Biochemist: The target is a helix-turn-helix domain protein, with this sequence: MINVAKLKATIIESGKTQVSLAKEMGMSKNTFNSKVNGRIGFSLDEVVALCEKLNICDSKSKCEIFLSQVSQKWEGVKSEVII

The starting nanobody is: QVQLVESGGGLVQAGGSLRLSCAASGIAVNSVLMAWYRQDPGKQRALVARIISEKMIEYDDSVKGRFTISRDNAKNTVHLQMNSLKPEDTAVYYCNAFDFRYQREYWGQGTQVTVSS

Structure prediction before any mutation:
């Protein structure tokens, strides 16, 4: 599941709208809205296209938007650090 | 049904090389996020390398310049080329796939890499 708030903020910072970005990606504005809000999933090719069109180049931004929930079995469970 | 099968692990001397392979069935490796993780005894699995596209590849800092992740779409396989191996690279290496469409994660069974000094 993507980080909806960070993706929307990134779209605004890029100077694009959801409507213009949907058109660039070849999908309807309704479909794009559903994907941005996490109701349906992006394909891998769509994630790649978003990164390119929004100029998301650094690993930190990619992780915060698209990858924060990858490997939730490991990333969402932190062991307490015993020092 | 999705299955990931790792191969290519083994025992190698420090400074040597290994090539890990992950053969996928039930998904296309170019339609999902592919990654390699490692697990040390008593620790959580940690990301080693991730490939999103040919232009979007991420490495843990400890392996940059030594390891290379790649996809072979024709064979539906992902590789990890491990060069200049160090004893610290000793771990079980796991292939991982993540399908953004369905929010589904898949793991292989793992392959042991042991690097002797």
């Amino acid at each position: 599941m993507i980080n909806v708030a960070k993706l929307k903020a990134t779209i605004i910072e890029s100077g694009k709208t959801q409507v213009s970005l949907a058109k660039e990606m070849g999908m309807s504005k309704n479909t794009f809205n559903s994907k941005v809000n996490g109701r349906i999933g992006f394909s891998l090719d769509e994630v790649v296209a978003l990164c390119e069109k929004l100029n998301i180049c650094d690993s930190k931004s990619k992780c915060e938007i698209f990858l924060s929930q990858v490997s939730q079995k490991w990333e969402g469970v932190k062991s307490e650090v015993i020092i | 049904q999705v299955q990931l099968v790792e191969s290519g692990g083994g025992l190698v001397q420090a400074g040597g090389s290994l090539r890990l392979s992950c053969a996928a069935s039930g998904i296309a490796v170019n339609s999902v996020l592919m990654a390699w993780y490692r697990q040390d005894p008593g620790k959580q699995r940690a990301l080693v390398a991730r490939i999103i596209s040919e232009k979007m590849i991420e490495y843990d800092d400890s392996v940059k310049g030594r390891f290379t992740i790649s996809r072979d779409n024709a064979k539906n396989t992902v590789h990890l080329q491990m060069n200049s191996l160090k004893p610290e690279d000793t771990a079980v290496y796991y292939c991982n796939a993540f399908d953004f469409r369905y929010q589904r994660e898949y793991w292989g069974q793992g392959t042991q890499v042991t690097v002797s000094s």

How does it sit?

Structural biologist: The structures and binding effects are all predictions, so experiments might show something different. Numbering runs sequentially along each chain, with no antibody scheme.

In the binder's CDR3, Phe100 nestles against target Leu44, Val47, Phe66 and Leu67, while binder Arg101, Gln103 and Glu105 make hydrogen bonds. CDR2 lies along target Val48, Cys51, Ser59 and Leu67. Binder Leu33 and Phe98 meet target Val70, and framework Gln44 reaches target Trp74. Each variant is built on and compared with the reference, the best design so far.

Biochemist: What does arginine 101 to glutamine do?

Structural biologist: Arg101 shares a backbone hydrogen bond with target Phe42 and rests against target Ser43. The variant is predicted to bind more weakly. It cannot be placed reliably, so the cause is unclear.

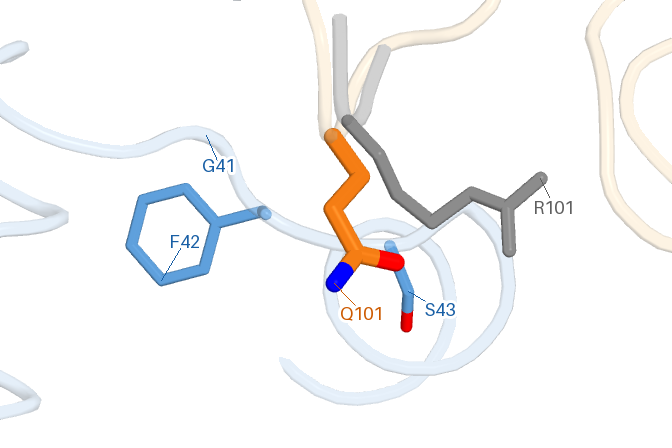
Arginine 101 to glutamine near target Phe42 and Ser43, with the old side chain gray, the new one orange and target residues blue. Only one of the repeated predictions is pictured each time, with dashes for its possible hydrogen bonds; the text follows the consensus of the predictions, so the two can differ.

Biochemist: And glutamine 103 to arginine?

Structural biologist: Gln103 touches target Met1 and hydrogen-bonds to its backbone. The mutation is predicted to impair binding. No dependable pose emerges, though a longer, charged side chain may fit poorly there.

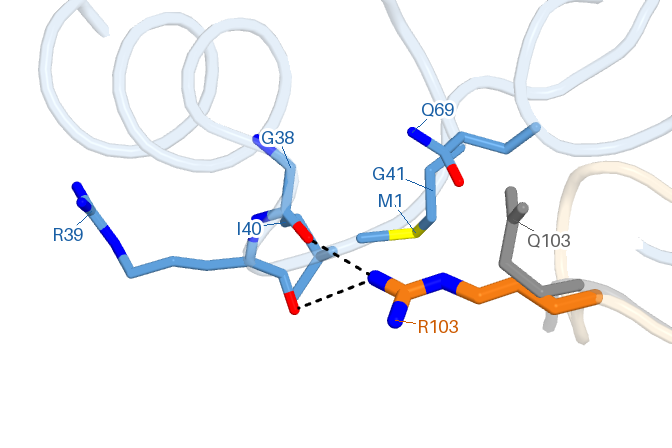
Glutamine 103 to arginine near target Met1, Arg39 and Gln69.

Biochemist: Asparagine 30 to phenylalanine, with glutamate 58 to threonine?

Structural biologist: Asn30, in CDR1, grazes target Leu44, and Glu58, in CDR2, rests on target Ser59. Predicted binding is about the same. The binder shifts, with Phe30 and Thr58 only brushing those respective partners.

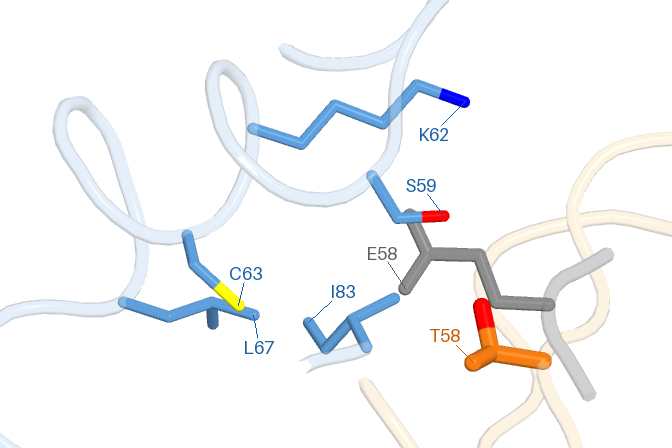
Glutamate 58 to threonine near target Ser59 and Lys62.

Biochemist: What about arginine 101 to lysine?

Structural biologist: This keeps the positive charge beside target Phe42 and Ser43. The modelled interaction gets weaker, and the placement is uncertain. Charge alone apparently cannot replace arginine here.

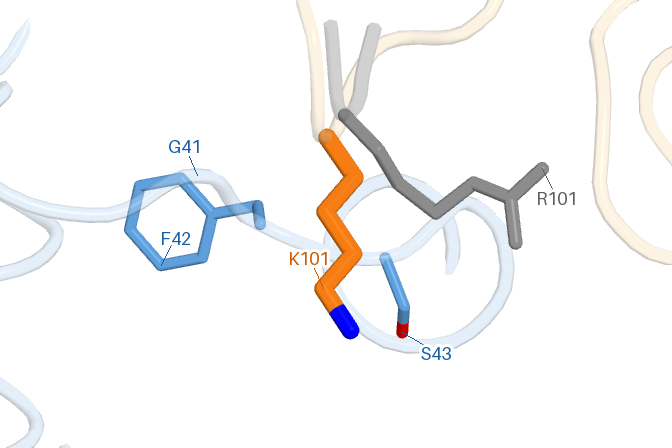
Arginine 101 to lysine near target Phe42 and Ser43.

Biochemist: Isoleucine 52 to valine, with arginine 101 to glutamine?

Structural biologist: Ile52, in CDR2, just reaches target Leu44, Val48 and Lys62, while Arg101 bonds to target Phe42. This variant is expected to be a weaker binder. There is no trustworthy pose, and valine's share is unknown, since the glutamine is unfavorable by itself.

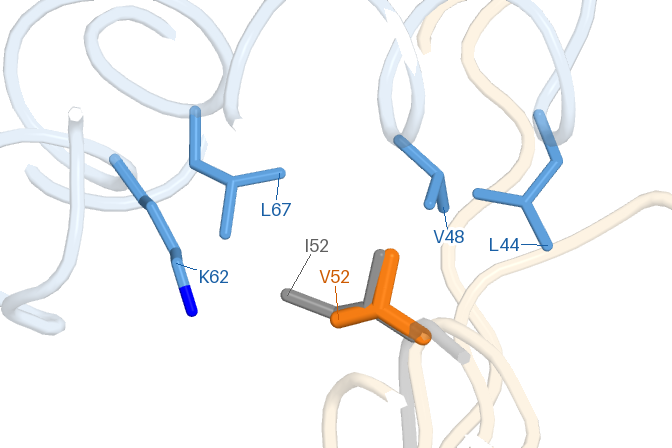
Isoleucine 52 to valine near target Leu44, Val48 and Lys62.

Biochemist: Glutamate 58 to aspartate?

Structural biologist: That shortens the acidic side chain lying against target Ser59. It is predicted to boost binding, and this variant becomes the reference. In a shifted pose, Asp58 hydrogen-bonds to target Ser59 and forms a salt bridge with target Lys62, while binder Tyr37 meets target Trp74. The shorter chain probably positions its carboxylate better.

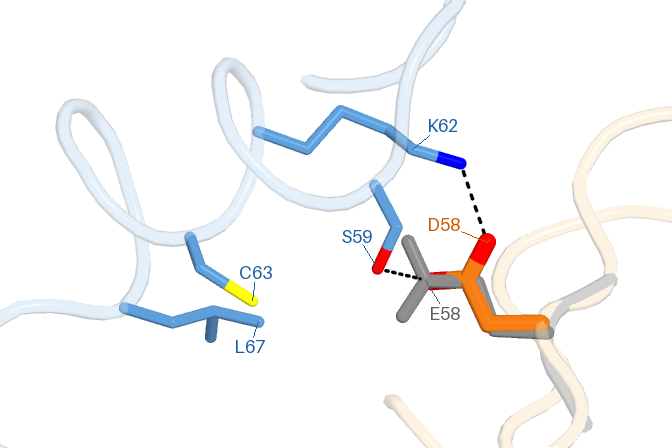
Glutamate 58 to aspartate near target Ser59 and Lys62.

Biochemist: How does asparagine 96 to proline fare?

Structural biologist: In the reference, this CDR3 residue leans on target Trp74. The mutation is predicted to diminish binding. Pro96 has no lasting contact and the binder moves, losing Asp58's hydrogen bond and salt bridge, along with Ser53's contact with target Val48. Proline's constrained backbone may redirect the loop.

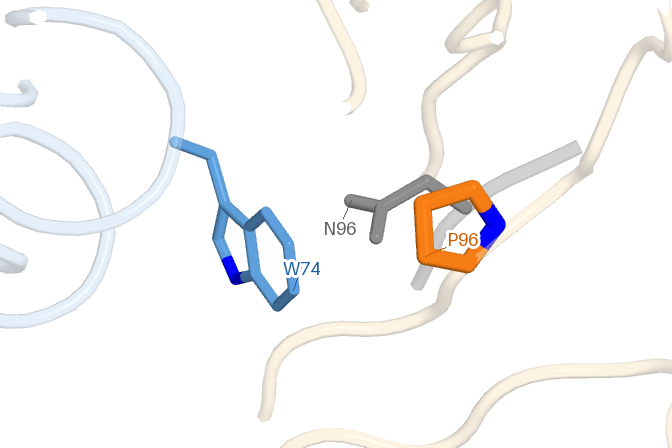
Asparagine 96 to proline near target Trp74.

Biochemist: Asparagine 30 to leucine?

Structural biologist: Asn30 only skims target Leu44. The modelled interaction is essentially unchanged. Leucine's contact is equally marginal, so it probably buries little hydrophobic surface.

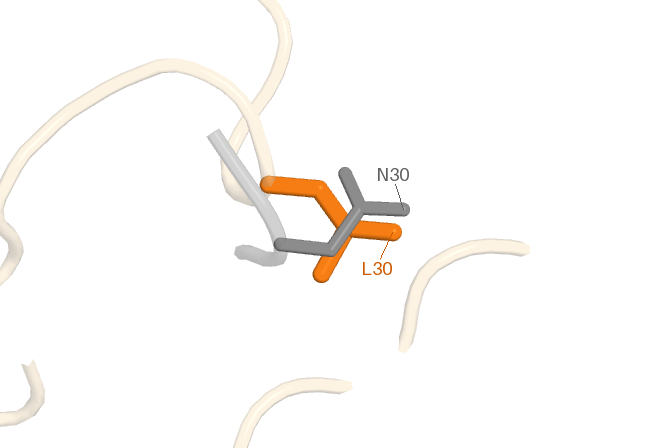
Asparagine 30 to leucine, with no target residue close enough to draw.

Biochemist: And asparagine 30 to lysine?

Structural biologist: That puts a charge at the same glancing contact. Predicted binding holds roughly steady. Lys30 still grazes target Leu44, although binder Tyr37 leaves target Trp74. Position 30 seems too peripheral to matter much.

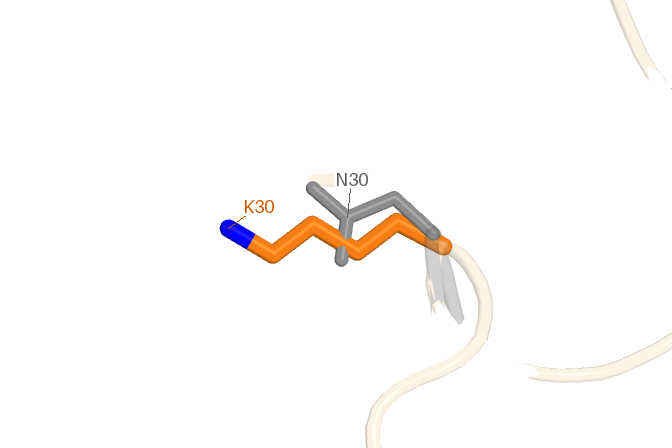
Asparagine 30 to lysine, with no target residue near enough to show.

Biochemist: Isoleucine 52 to valine, with aspartate 58 to glycine?

Structural biologist: Ile52 lightly touches target Leu44, Val48 and Lys62, and Asp58 bonds with target Ser59 and Lys62. The variant is predicted to bind more weakly. The binder repositions, bringing Val52 against target Leu44 and Ile83, while Gly58 merely brushes target Glu80 and Ile82. Binder Leu47 replaces Tyr37 against target Trp74, and binder Ser53 and Met56 lose target Val48 and Cys51, respectively. Removing the carboxylate is a plausible cause, but neither mutation is isolated.

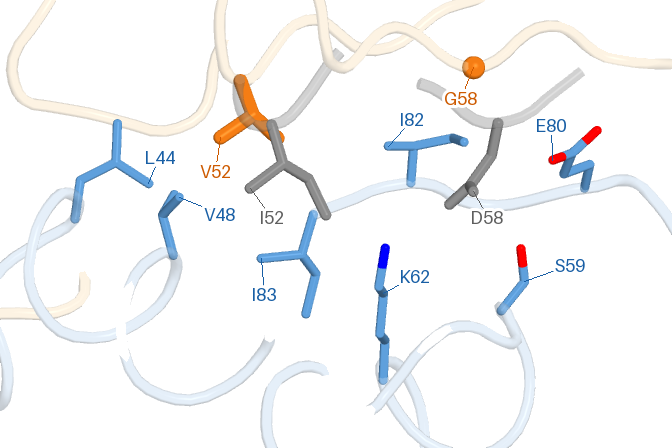
Isoleucine 52 to valine and aspartate 58 to glycine, with target Leu44, Ser59, Lys62 and Ile83.

Biochemist: Serine 53 to threonine, with phenylalanine 98 to serine?

Structural biologist: Ser53 sits against target Val48, and Phe98 against target Val70. The modelled interaction gets much weaker, with no reliable placement. Losing the aromatic ring may cost hydrophobic packing, though threonine could also contribute.

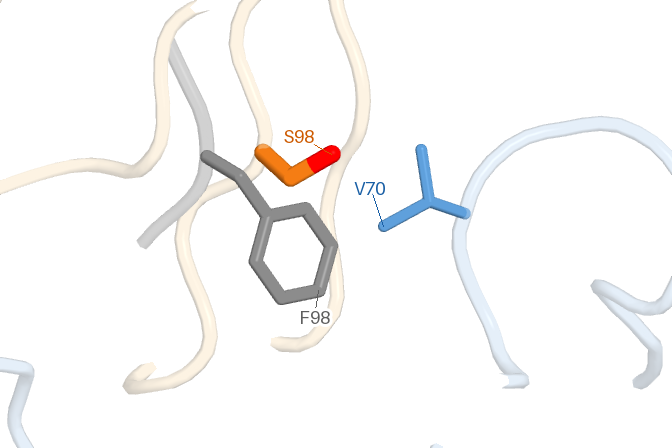
Phenylalanine 98 to serine near target Val70.

Biochemist: Serine 31 to asparagine, with methionine 34 to valine?

Structural biologist: Both are in CDR1, where Ser31 grazes target Leu44 and Met34 has no consistent target partner. The variant is expected to bind about as well as the reference. The replacements are similarly uninvolved, and binder Tyr37 loses target Trp74.

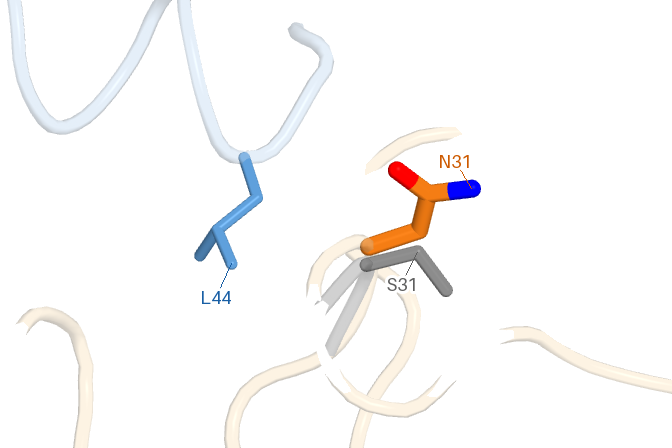
Serine 31 to asparagine near target Leu44.

Biochemist: Isoleucine 52 to phenylalanine, with arginine 101 to glutamine?

Structural biologist: Ile52 just reaches target Leu44, Val48 and Lys62, while Arg101 engages target Phe42 and Ser43. This variant is predicted to bind far more tightly, so both mutations join Asp58 in the new reference.

The pose adjusts, and Phe52 settles against target Val47 and Lys62. Gln101 keeps the backbone bond to target Phe42, without the Ser43 contact. Binder Met56 gains target Lys62, and binder Phe98 gains target Leu67. The larger ring plausibly fills space that isoleucine leaves open. Earlier variants with Gln101 fared worse, which points toward Phe52, but it is never tested alone, so the gain belongs to the pair.

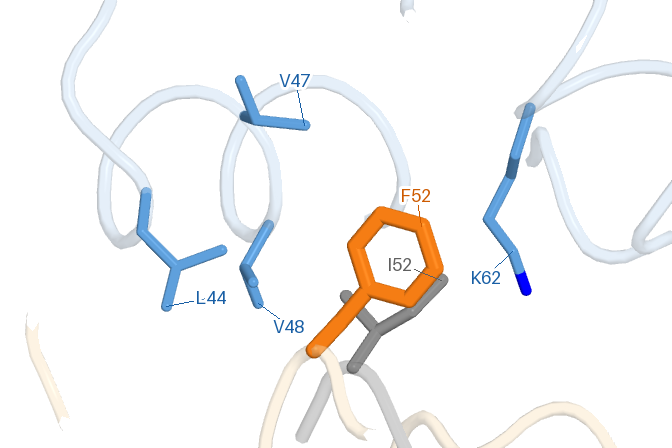
Isoleucine 52 to phenylalanine near target Leu44, Val47, Val48 and Lys62.

Biochemist: Leucine 33 to phenylalanine, with glutamate 105 to arginine?

Structural biologist: Leu33, in CDR1, now rests on target Leu67, and Glu105 skims target Ile83. Together the mutations are predicted to impair binding severely. Added bulk or the reversed charge could be responsible, but there is no credible pose to judge from.

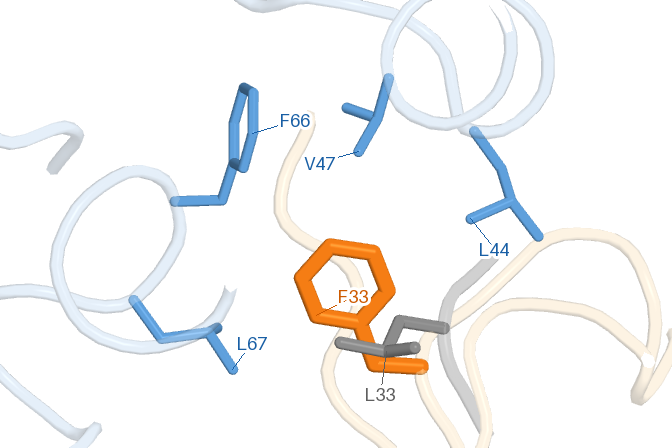
Leucine 33 to phenylalanine near target Leu44, Phe66 and Leu67.

Biochemist: What about leucine 33 to tyrosine alone?

Structural biologist: This changes only the side chain resting on target Leu67. The variant is expected to be a much weaker binder. Tyr33 keeps that contact, but the binder shifts, parting its Phe52 from target Val47 and its Phe98 from target Leu67. An aromatic ring here may crowd the neighboring packing, which would also fit the phenylalanine variant.

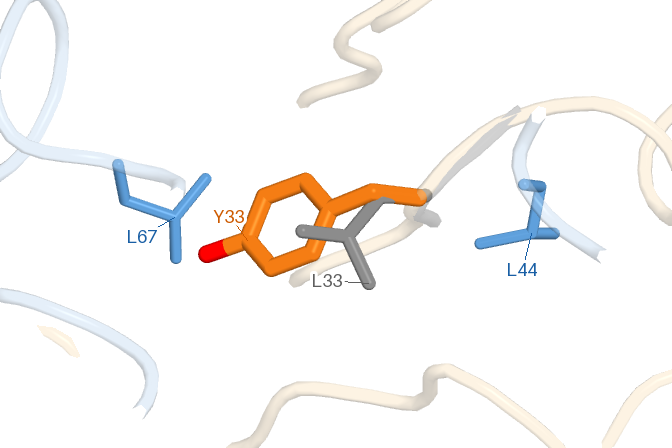
Leucine 33 to tyrosine near target Leu44 and Leu67.

Biochemist: Glutamine 103 to asparagine?

Structural biologist: Gln103 hydrogen-bonds to the backbone of target Met1. Predicted binding hardly changes, so the reference keeps glutamine. Despite a shift in pose, Asn103 preserves that bond and lies against Met1, while binder Arg50 gains target Leu67. Either neutral amide seems to serve.

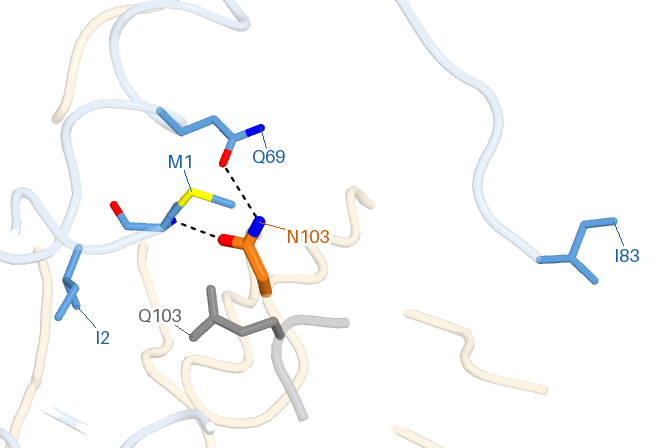
Glutamine 103 to asparagine near target Met1 and Ile2.

Biochemist: And phenylalanine 100 to tyrosine?

Structural biologist: Phe100 occupies the hydrophobic patch of target Leu44, Val47, Phe66 and Leu67. Adding the hydroxyl is predicted to diminish binding sharply. Tyr100 hydrogen-bonds to the backbone of target Phe66 and keeps the patch contacts except Leu67. As the pose shifts, binder Arg50 meets target Leu67 but loses its hydrogen bond to target Ser59. Accommodating a polar group probably costs more than the new bond returns.

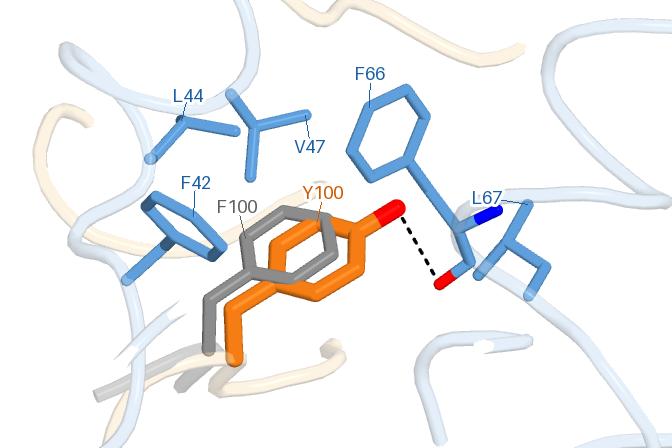
Phenylalanine 100 to tyrosine among target Leu44, Val47, Phe66 and Leu67.

Biochemist: Which design comes out best overall?

Structural biologist: The one combining isoleucine 52 to phenylalanine, glutamate 58 to aspartate and arginine 101 to glutamine. It is expected to be a far stronger binder than the starting design, and its interface is modelled with confidence. Its sequence is: QVQLVESGGGLVQAGGSLRLSCAASGIAVNSVLMAWYRQDPGKQRALVARIFSEKMIDYDDSVKGRFTISRDNAKNTVHLQMNSLKPEDTAVYYCNAFDFQYQREYWGQGTQVTVSS

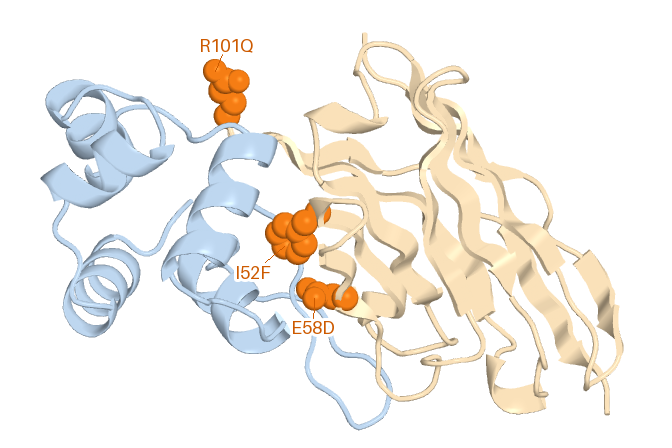
The whole final complex, with the target pale blue, the binder pale orange and the mutated side chains Phe52, Asp58 and Gln101 as orange spheres.

Biochemist: So what does this target want from a binder?

Structural biologist: The predictions favor hydrophobic cover for target Leu44, Val47, Val48, Phe66 and Leu67. On the binder, that means phenylalanines at 52, 98 and 100, supported by Leu33, Ser53 and Met56. Around them, they favor well-placed polar groups: a short acid at 58 for target Ser59 and Lys62, Arg50 for target Ser59, and a neutral amide at 103 for target Met1. Binder position 101 bonds to target Phe42 through its backbone, yet its side chain matters, and glutamine does well only in the design that also has Phe52 and Asp58.

The predictions argue against tyrosine at binder positions 33 or 100, proline at 96, lysine at 101 and arginine at 103. Paired mutations also cast doubt on phenylalanine at 33, glycine at 58 and serine at 98, while the changes tried at 30, 31 and 34 offer little.